Substitutions in a minibinder designed against a Thermanaerothrix hydrogenase maturation protease

The binder covered a surface of helices and adjoining loops on a hydrogenase maturation protease from an unclassified Thermanaerothrix. All structures and binding outcomes described here came from computation, not from experiment.

Target sequence: MSESYACSDLPLPSPDTWGKEVFSSSPHLLILGIGNPDRQDDGLAWHLVNRLATDWGYSKGLNFGETLPVNERLTLRTELQLTPEMAEDLAAYTHVCFIDAHTGALPNEICWQTLQAGFQPSPLSHHLTPQSCLALAEALFGHAPSGILLSVRGYEFGFSRQLSPRTQALLDTAVHLLLQWLSPLTHHR

Starting binder sequence: SMERILEKLEEYVEENDAEELEEPIELLKRAVADDNPDEVSEIMDLIGVEIERYERRRRRRRR

The predicted pose of the binder on its target:
């Protein structure tokens, strides 16, 4: 694993200084939640993104593929899974924060890591990874956003739209962290 | 759309003389036509490995 991995409960880096993007004088951050809200804790990212939207006064839930431009610097989106087509969409942003669930493969219940664009030879999943999607954006469309991945531990994966109690508590913590982290992009509004 | 991704991949092959991508791209076209998203994802991982290989070679040549 790359040394850029930081699975920690330390504060996320500031979004306006994160990544030190040389090409852009005006950051535009995409918050992208990945997961299935019909499969209990696999839906935690959907719930998290929609919780942010609600806290910012947007009462409609996001459908997959819909974008919610909170302002010129911040957009919210949810997807069931990453697809190759998204590489073009990602190329329009300076930064992306992917959010997903993990099942205990990471050392902490709430982890974040800096992503390096690149294809990883780990074919245990039939779904495109964030790193691969960023690499496609760079190779095919000439630009990849600076990326981080926020992963939150899921415990139950039955047919339900309701998070397990433990994952609900983790979601509440993650929302708090993200609101603090995103405040420079939303506070002045 | 996957059609636009396929166009960009074919452009990539021509621009980089990336012959090893030709067969995976044909497999990708078939998987897209069959509406098989798991197979599309698997083939994209293979294509990605080859793109990384060519991108590494390009960076070395630019010196």
């Amino acid at each position: 694993m790359s040394e850029s991995y930081a699975c920690s409960d330390l504060p996320l880096p500031s979004p306006d200084t994160w990544g030190k993007e040389v090409f852009s004088s005006s950051p535009h951050l995409l918050i992208l939640g990945i997961g299935n809200p019909d499969r209990q804790d696999d839906g935690l990212a959907w719930h998290l993104v929609n919780r942010l939207a609600t806290d910012w006064g947007y009462s409609k839930g996001l459908n997959f593929g819909e974008t919610l431009p909170v302002n010129e610097r911040l957009t919210l989106r949810t997807e069931l899974q990453l697809t190759p087509e998204m590489a073009e969409d990602l190329a329009a942003y300076t930064h992306v924060c992917f959010i997903d669930a993990h099942t205990g493969a990471l050392p902490n219940e709430i982890c974040w890591q800096t992503l390096q664009a690149g294809f990883q030879p780990s074919p245990l999943s039939h779904h495109l990874t964030p790193q691969s999607c960023l690499a496609l954006a760079e190779a095919l469309f000439g630009h990849a956003p600076s990326g981080i991945l926020l992963s939150v531990r899921g415990y139950e994966f039955g047919f339900s739209r309701q998070l397990s109690p433990r994952t609900q508590a983790l979601l509440d913590t993650a929302v708090h962290l993200l609101l603090q982290w995103l405040s420079p992009l939303t506070h002045h509004r | 759309s996957m059609e636009r991704i396929l166009e960009k991949l074919e452009e990539y092959v021509e621009e980089n003389d990336a012959e090893e991508l030709e067969e995976p791209i044909e497999l990708l076209k078939r998987a897209v036509a069959d509406d098989n998203p798991d197979e599309v994802s698997e083939i994209m991982d293979l294509i990605g490995v080859e793109i990384e290989r060519y991108e590494r070679r390009r960076r070395r040549r630019r010196r």

The 63-residue binder met the target through its first and third helices. Each variant was made from, and compared with, the best design so far, called the incumbent. Residues numbered up to 63 below belong to the binder, and higher numbers to the target.

1. The first variant combined Ile5 to Leu, Lys8 to Tyr, Glu42 to Pro and Ile51 to Thr. Ile5 had contacted target Pro84, Glu85 and Phe141; Lys8, Leu140 and Phe141; Glu42, His126; and Ile51, Phe119 and Ala139. The prediction was a severely impaired binder, with no reliable placement on the target. Proline may have disrupted the third helix, although any of the substitutions could have contributed.

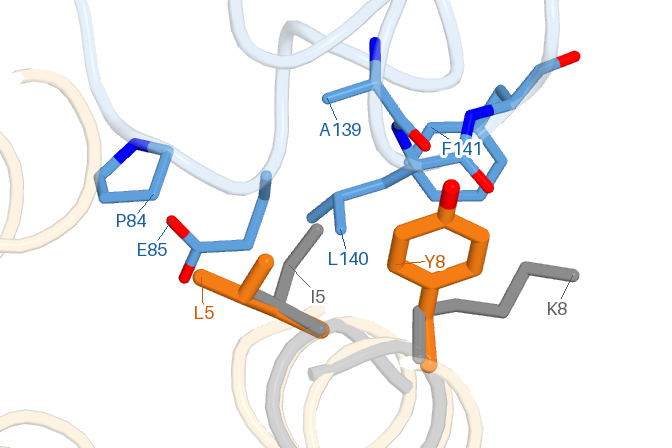
Lys8 to Tyr and Ile5 to Leu near target Pro84, Leu140 and Phe141, with the variant overlaid on the earlier pose (old side chains gray, new orange, target blue). Throughout, dashed lines are the polar contacts of just the one model drawn; the description keeps to bonds found in a majority of the models.

2. Asp38 to Met, Gly48 to Arg, Glu52 to Gln and Glu55 to Pro were combined. Asp38 had touched target His126, Glu52 lay against Phe119, Gly48 grazed it, and Glu55 had no stable partner. A large loss was computed. Met38 and Pro55 made no lasting contact, Arg48 reached Ser132 and Leu136, and Gln52 met Ala135 and the Gly118 backbone. A helical proline or the added bulk at 48 may have outweighed the new hydrogen bonds.

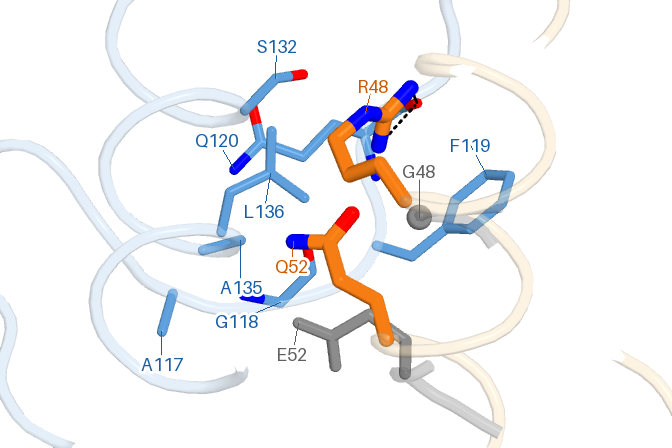
Glu52 to Gln and Gly48 to Arg near target Gly118, Phe119, Ser132 and Leu136.

3. Val49 to Lys replaced a third-helix residue that had only brushed target Phe119. The target was predicted to be bound better, and this variant became the incumbent. Lys49 lay against Gln120, while binder Asp45 gained contacts with His127 and Leu128 and a hydrogen bond to the Thr129 backbone. The longer, more helix-friendly side chain may have helped the helix settle against this loop.

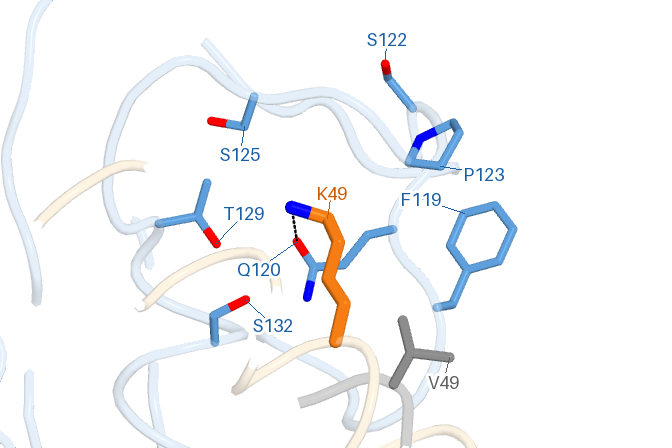
Val49 to Lys near target Phe119, Gln120 and Thr129.

4. Lys8 to His was paired with Ser41 to Leu. Lys8 had rested on target Leu140 and Phe141, while Ser41 touched His127 and hydrogen-bonded to the Leu128 backbone. The modelled complex was much weaker. His8 kept the same partners, whereas Leu41 met Pro84, His126 and His127 without the hydrogen bonds, and Asp45 lost its packing against Thr129. The loop may have fitted less well in this setting, but neither substitution was isolated.

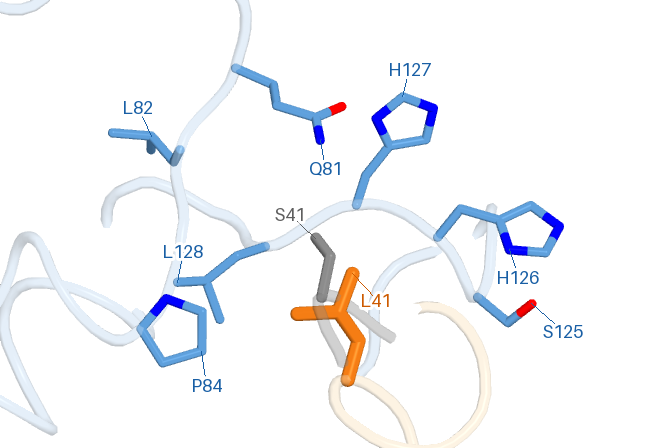
Ser41 to Leu near target Pro84, His126, His127 and Leu128.

5. Glu14 to Ala accompanied Glu52 to Ile. Glu14 had no regular partner, while Glu52 touched target Ala135 and hydrogen-bonded to Gln120 and the Gly118 backbone. Versus the incumbent, the variant was predicted to bind better, and both substitutions were carried forward. Ala14 stayed off the interface, and Ile52 packed against Pro121 and Ala135. These nonpolar neighbours plausibly suited isoleucine better than a carboxylate, though Ala14 may also have helped by stabilizing its helix.

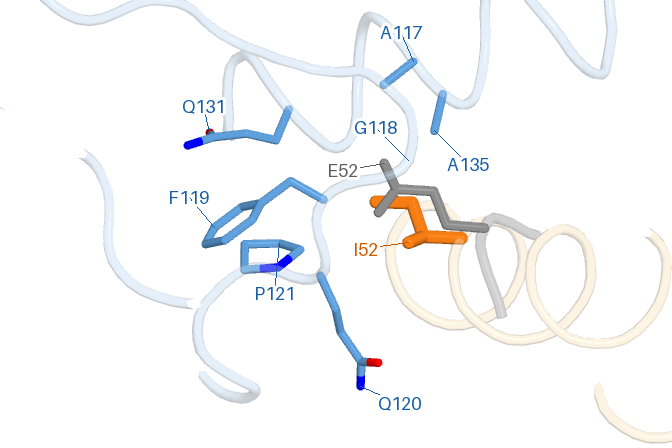
Glu52 to Ile near target Gly118, Gln120, Pro121 and Ala135.

6. Met2 to Phe was combined with Asp45 to Gln. Met2 had contacted target Pro84 and Glu85, and Asp45 lay along His127 to Thr129, hydrogen-bonding to Thr129 and Ser132. Predicted affinity was greatly diminished. Phe2 touched only Glu85, Gln45 had no persistent contact, and Ile5, Ser41 and Glu42 each lost an interaction. The short carboxylate probably fitted a polar site that the longer amide could not, although Phe2 may have shared responsibility.

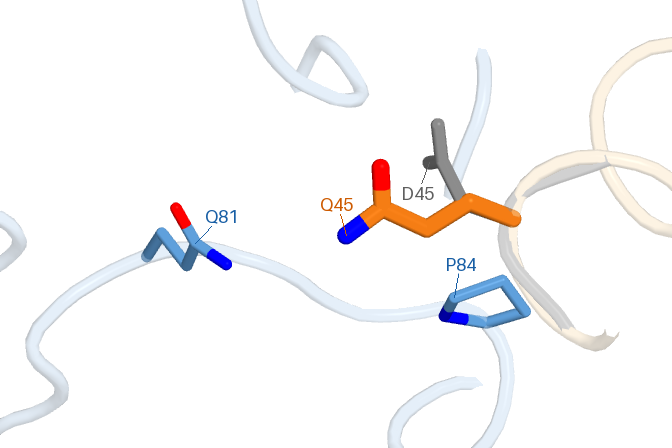
Asp45 to Gln near target Gln81 and Pro84, with the old binder overlaid on the new pose.

7. Met2 to Gln was paired with Lys49 to Phe. Met2 had lain against target Pro84 and Glu85, while Lys49 touched Pro121 and hydrogen-bonded to the Ser122 backbone. The result was predicted to be a much poorer binder. Gln2 kept only a backbone hydrogen bond to Glu85, and Phe49 merely skimmed Pro121 and Ser132. Lost packing at 2 and the lost polar group at 49 were both plausible causes.

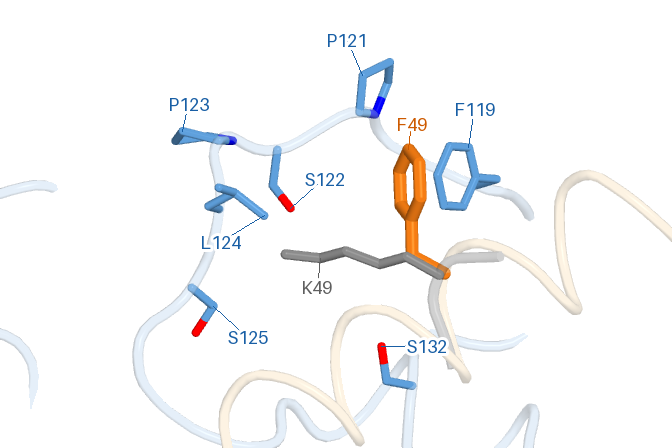
Lys49 to Phe near target Pro121, Ser122 and Ser132.

8. Ile5 to Leu and Leu9 to Ile exchanged isomers in the first helix, where Ile5 had touched target Pro84, Glu85 and Phe141, and Leu9 had touched Leu140. The computed verdict was a loss. Ile9 kept its partner, but Leu5 and Met2 both lost Glu85, and Ser41 lost its hydrogen bond to Leu128. Since hydrophobicity hardly changed, side-chain shape appeared to matter here.

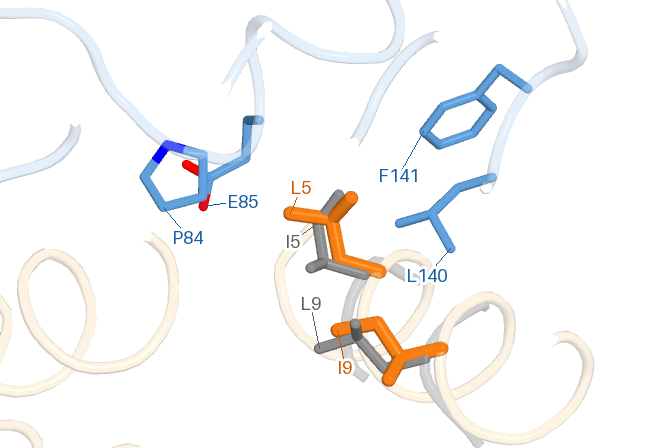
Ile5 to Leu and Leu9 to Ile near target Pro84, Glu85, Leu140 and Phe141.

9. This variant carried Tyr12 to Glu, Glu42 to Gln, Lys49 to Met and Arg53 to Tyr. Tyr12 had covered target Ala139 and Leu140, Glu42 hydrogen-bonded to His126, Lys49 engaged Pro121 and Ser122, and Arg53 grazed Gln120. The target was expected to be bound far worse. Gln42 kept its hydrogen bond and Ile52 gained Gln131, but Glu12 and Met49 made only marginal contact and Tyr53 none that lasted. Replacing an aromatic ring with a charge beside nonpolar residues was one likely cost.

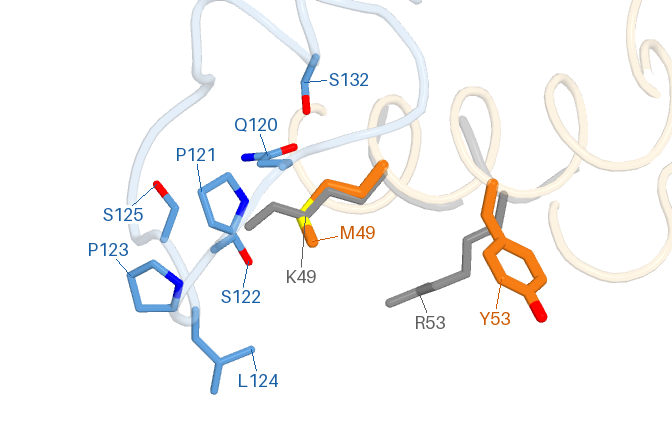
Lys49 to Met and Arg53 to Tyr near target Gln120, Pro121 and Ser122.

10. Ser1 to Thr accompanied Ile51 to Val. Ser1 had brushed target Glu85, and Ile51 had packed against Ala139. The predicted complex was weaker. Thr1 remained peripheral, Val51 only grazed Ala135, Leu136 and Ala139, and Glu42 lost its hydrogen bond to His126. Valine, one carbon shorter, may have left this nonpolar spot underfilled.

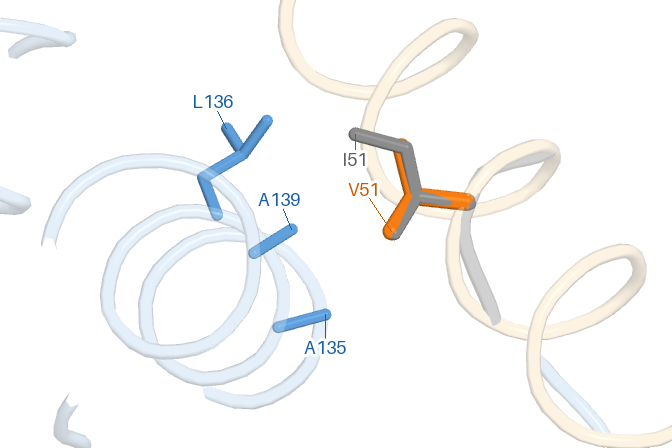
Ile51 to Val near target Ala135, Leu136 and Ala139.

11. Leu9 to Phe, Ile47 to Val, Lys49 to Arg and Arg56 to Met were combined. Leu9 had contacted target Leu140, Ile47 grazed Leu136, Lys49 engaged Pro121 and Ser122, and Arg56 hydrogen-bonded to Gln120. The variant was modelled to bind far worse than the incumbent. Phe9 kept Leu140, and Met56 and Ile52 reached Phe119, but Val47 and Arg49 made little or no contact. Met2 lost Glu85 and Ile5 lost Pro84, suggesting that the first helix had shifted, perhaps under the bulk of Phe9.

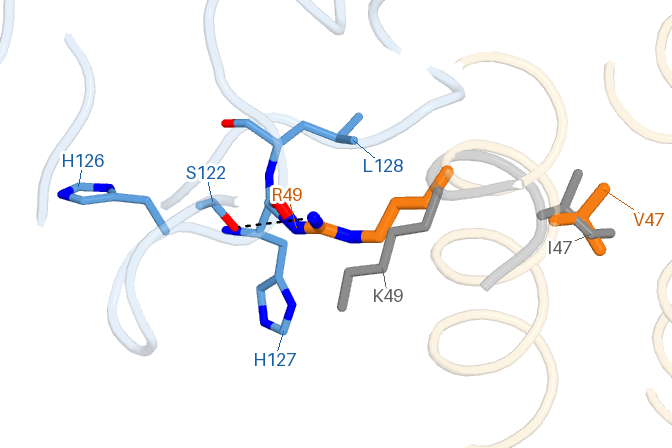
Lys49 to Arg and Ile47 to Val near target Ser122, His126, His127 and Leu128, with the old binder overlaid on the new pose.

12. Pro37 to Arg, Ser41 to Leu, Glu42 to Arg and Met44 to Ala altered the third helix. Pro37 had no stable partner, Ser41 and Glu42 hydrogen-bonded to the target Leu128 backbone and His126 respectively, and Met44 touched Pro84 and Leu136. Predicted affinity improved, and all four were carried forward. Arg37 formed a salt bridge with Glu85, Leu41 packed against Gln81, Thr83 and His127, Arg42 grazed His127, and Ala44 kept Pro84. Met2 lost its backbone hydrogen bond to Glu85. The salt bridge may have helped, and the smaller Ala44 may have made room for Leu41 that was lacking in variant 4, but no contribution was isolated.

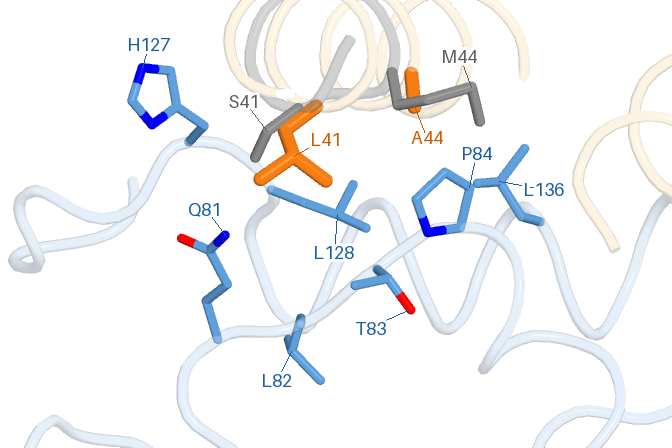
Ser41 to Leu and Met44 to Ala near target Gln81, Thr83, Pro84 and His127.

13. Asp17 to Gly, Leu41 to Ser, Lys49 to Glu and Arg56 to Glu were combined. Asp17 had sat in a loop without target contact, while Leu41 touched target Gln81, Thr83 and His127, Lys49 touched Phe119, and Arg56 touched Gly118. The prediction was a roughly equivalent binder, and the incumbent stayed. Gly17 remained off the interface, the other new residues made only faint contact, and Val40 gained Pro84. Neither Leu41 nor the two positive charges appeared essential.

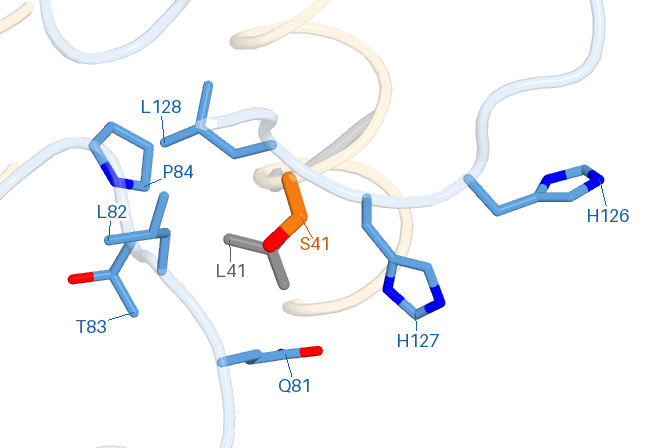
Leu41 to Ser near target Gln81, Thr83, His127 and Leu128.

14. Lys49 to Gln alone replaced a side chain that had lain against target Phe119. The computed effect was about neutral, and the substitution was not retained. Gln49 hydrogen-bonded to Ser132, suggesting that an uncharged polar residue could serve equally well here.

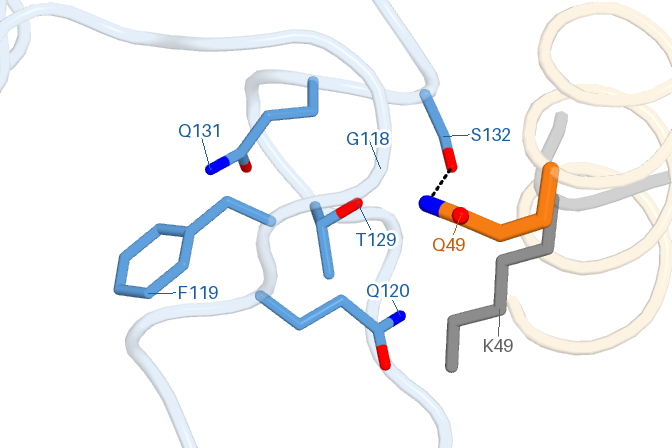
Lys49 to Gln near target Phe119 and Ser132.

15. Ile52 to Val shortened a residue in contact with target Gly118, Phe119 and Ala135. The target was predicted to be bound about as well as before, and Ile52 was kept. Val52 only skimmed Ala117, Gly118 and Ala135, so close packing at this position seemed dispensable.

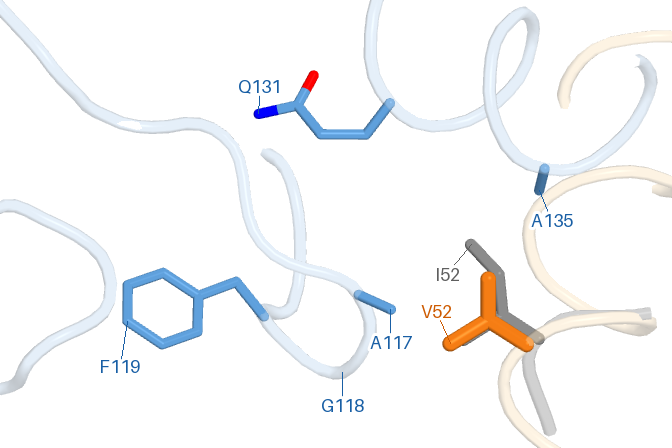
Ile52 to Val near target Gly118, Phe119 and Ala135.

16. Leu9 to Lys was paired with Ile52 to Tyr. Leu9 had touched target Leu140, and Ile52 had touched Gly118, Phe119 and Ala135. The complex was predicted to be far weaker, and no dependable binding position emerged. A charge against Leu140, an oversized ring at 52, or both could have been responsible.

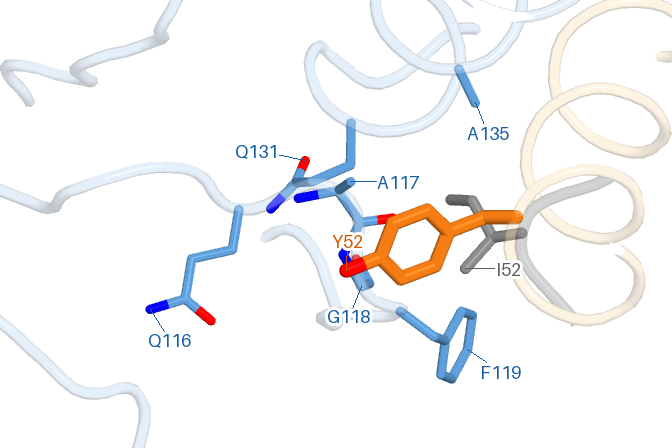
Ile52 to Tyr near target Gly118, Phe119 and Ala135, with the variant overlaid on the earlier pose.

The best design overall was variant 12, with a confidently modelled interface and far better predicted binding than the start. It carried Glu14 to Ala, Pro37 to Arg, Ser41 to Leu, Glu42 to Arg, Met44 to Ala, Val49 to Lys and Glu52 to Ile.

Final binder sequence: SMERILEKLEEYVAENDAEELEEPIELLKRAVADDNRDEVLRIADLIGKEIIRYERRRRRRRR

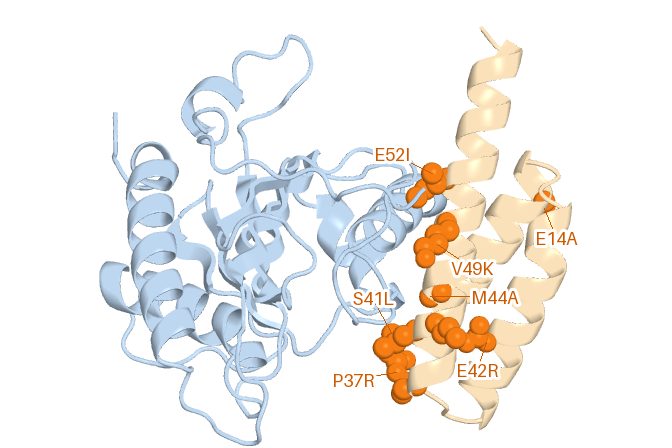
The final complex, with the target pale blue, the binder pale orange and side chains differing from the start as orange spheres.

On the first helix, the predictions favored well-fitted nonpolar contacts: Met2 and Ile5 against target Pro84, Ile5 and the Lys8 chain against Phe141, Leu9 against Leu140, and Tyr12 against Ala139. Beside these, Arg4 and third-helix Arg37 formed salt bridges with target Glu88 and Glu85.

On the third helix, they favored the short carboxylate of Asp45 at target Thr129 and Ser132, isoleucine at 51 against Ala139, and isoleucine or valine at 52 near Ala135. Position 49 accepted lysine or glutamine, and 41 accepted leucine or serine with alanine at 44. The predictions argued against mid-helix prolines, reshaping residues 5 and 9, charges at 9 or 12, lengthening 45, shortening 51, and large side chains at 48 or aromatic ones at 49 and 52. These cautions all came from combined substitutions and were less certain individually.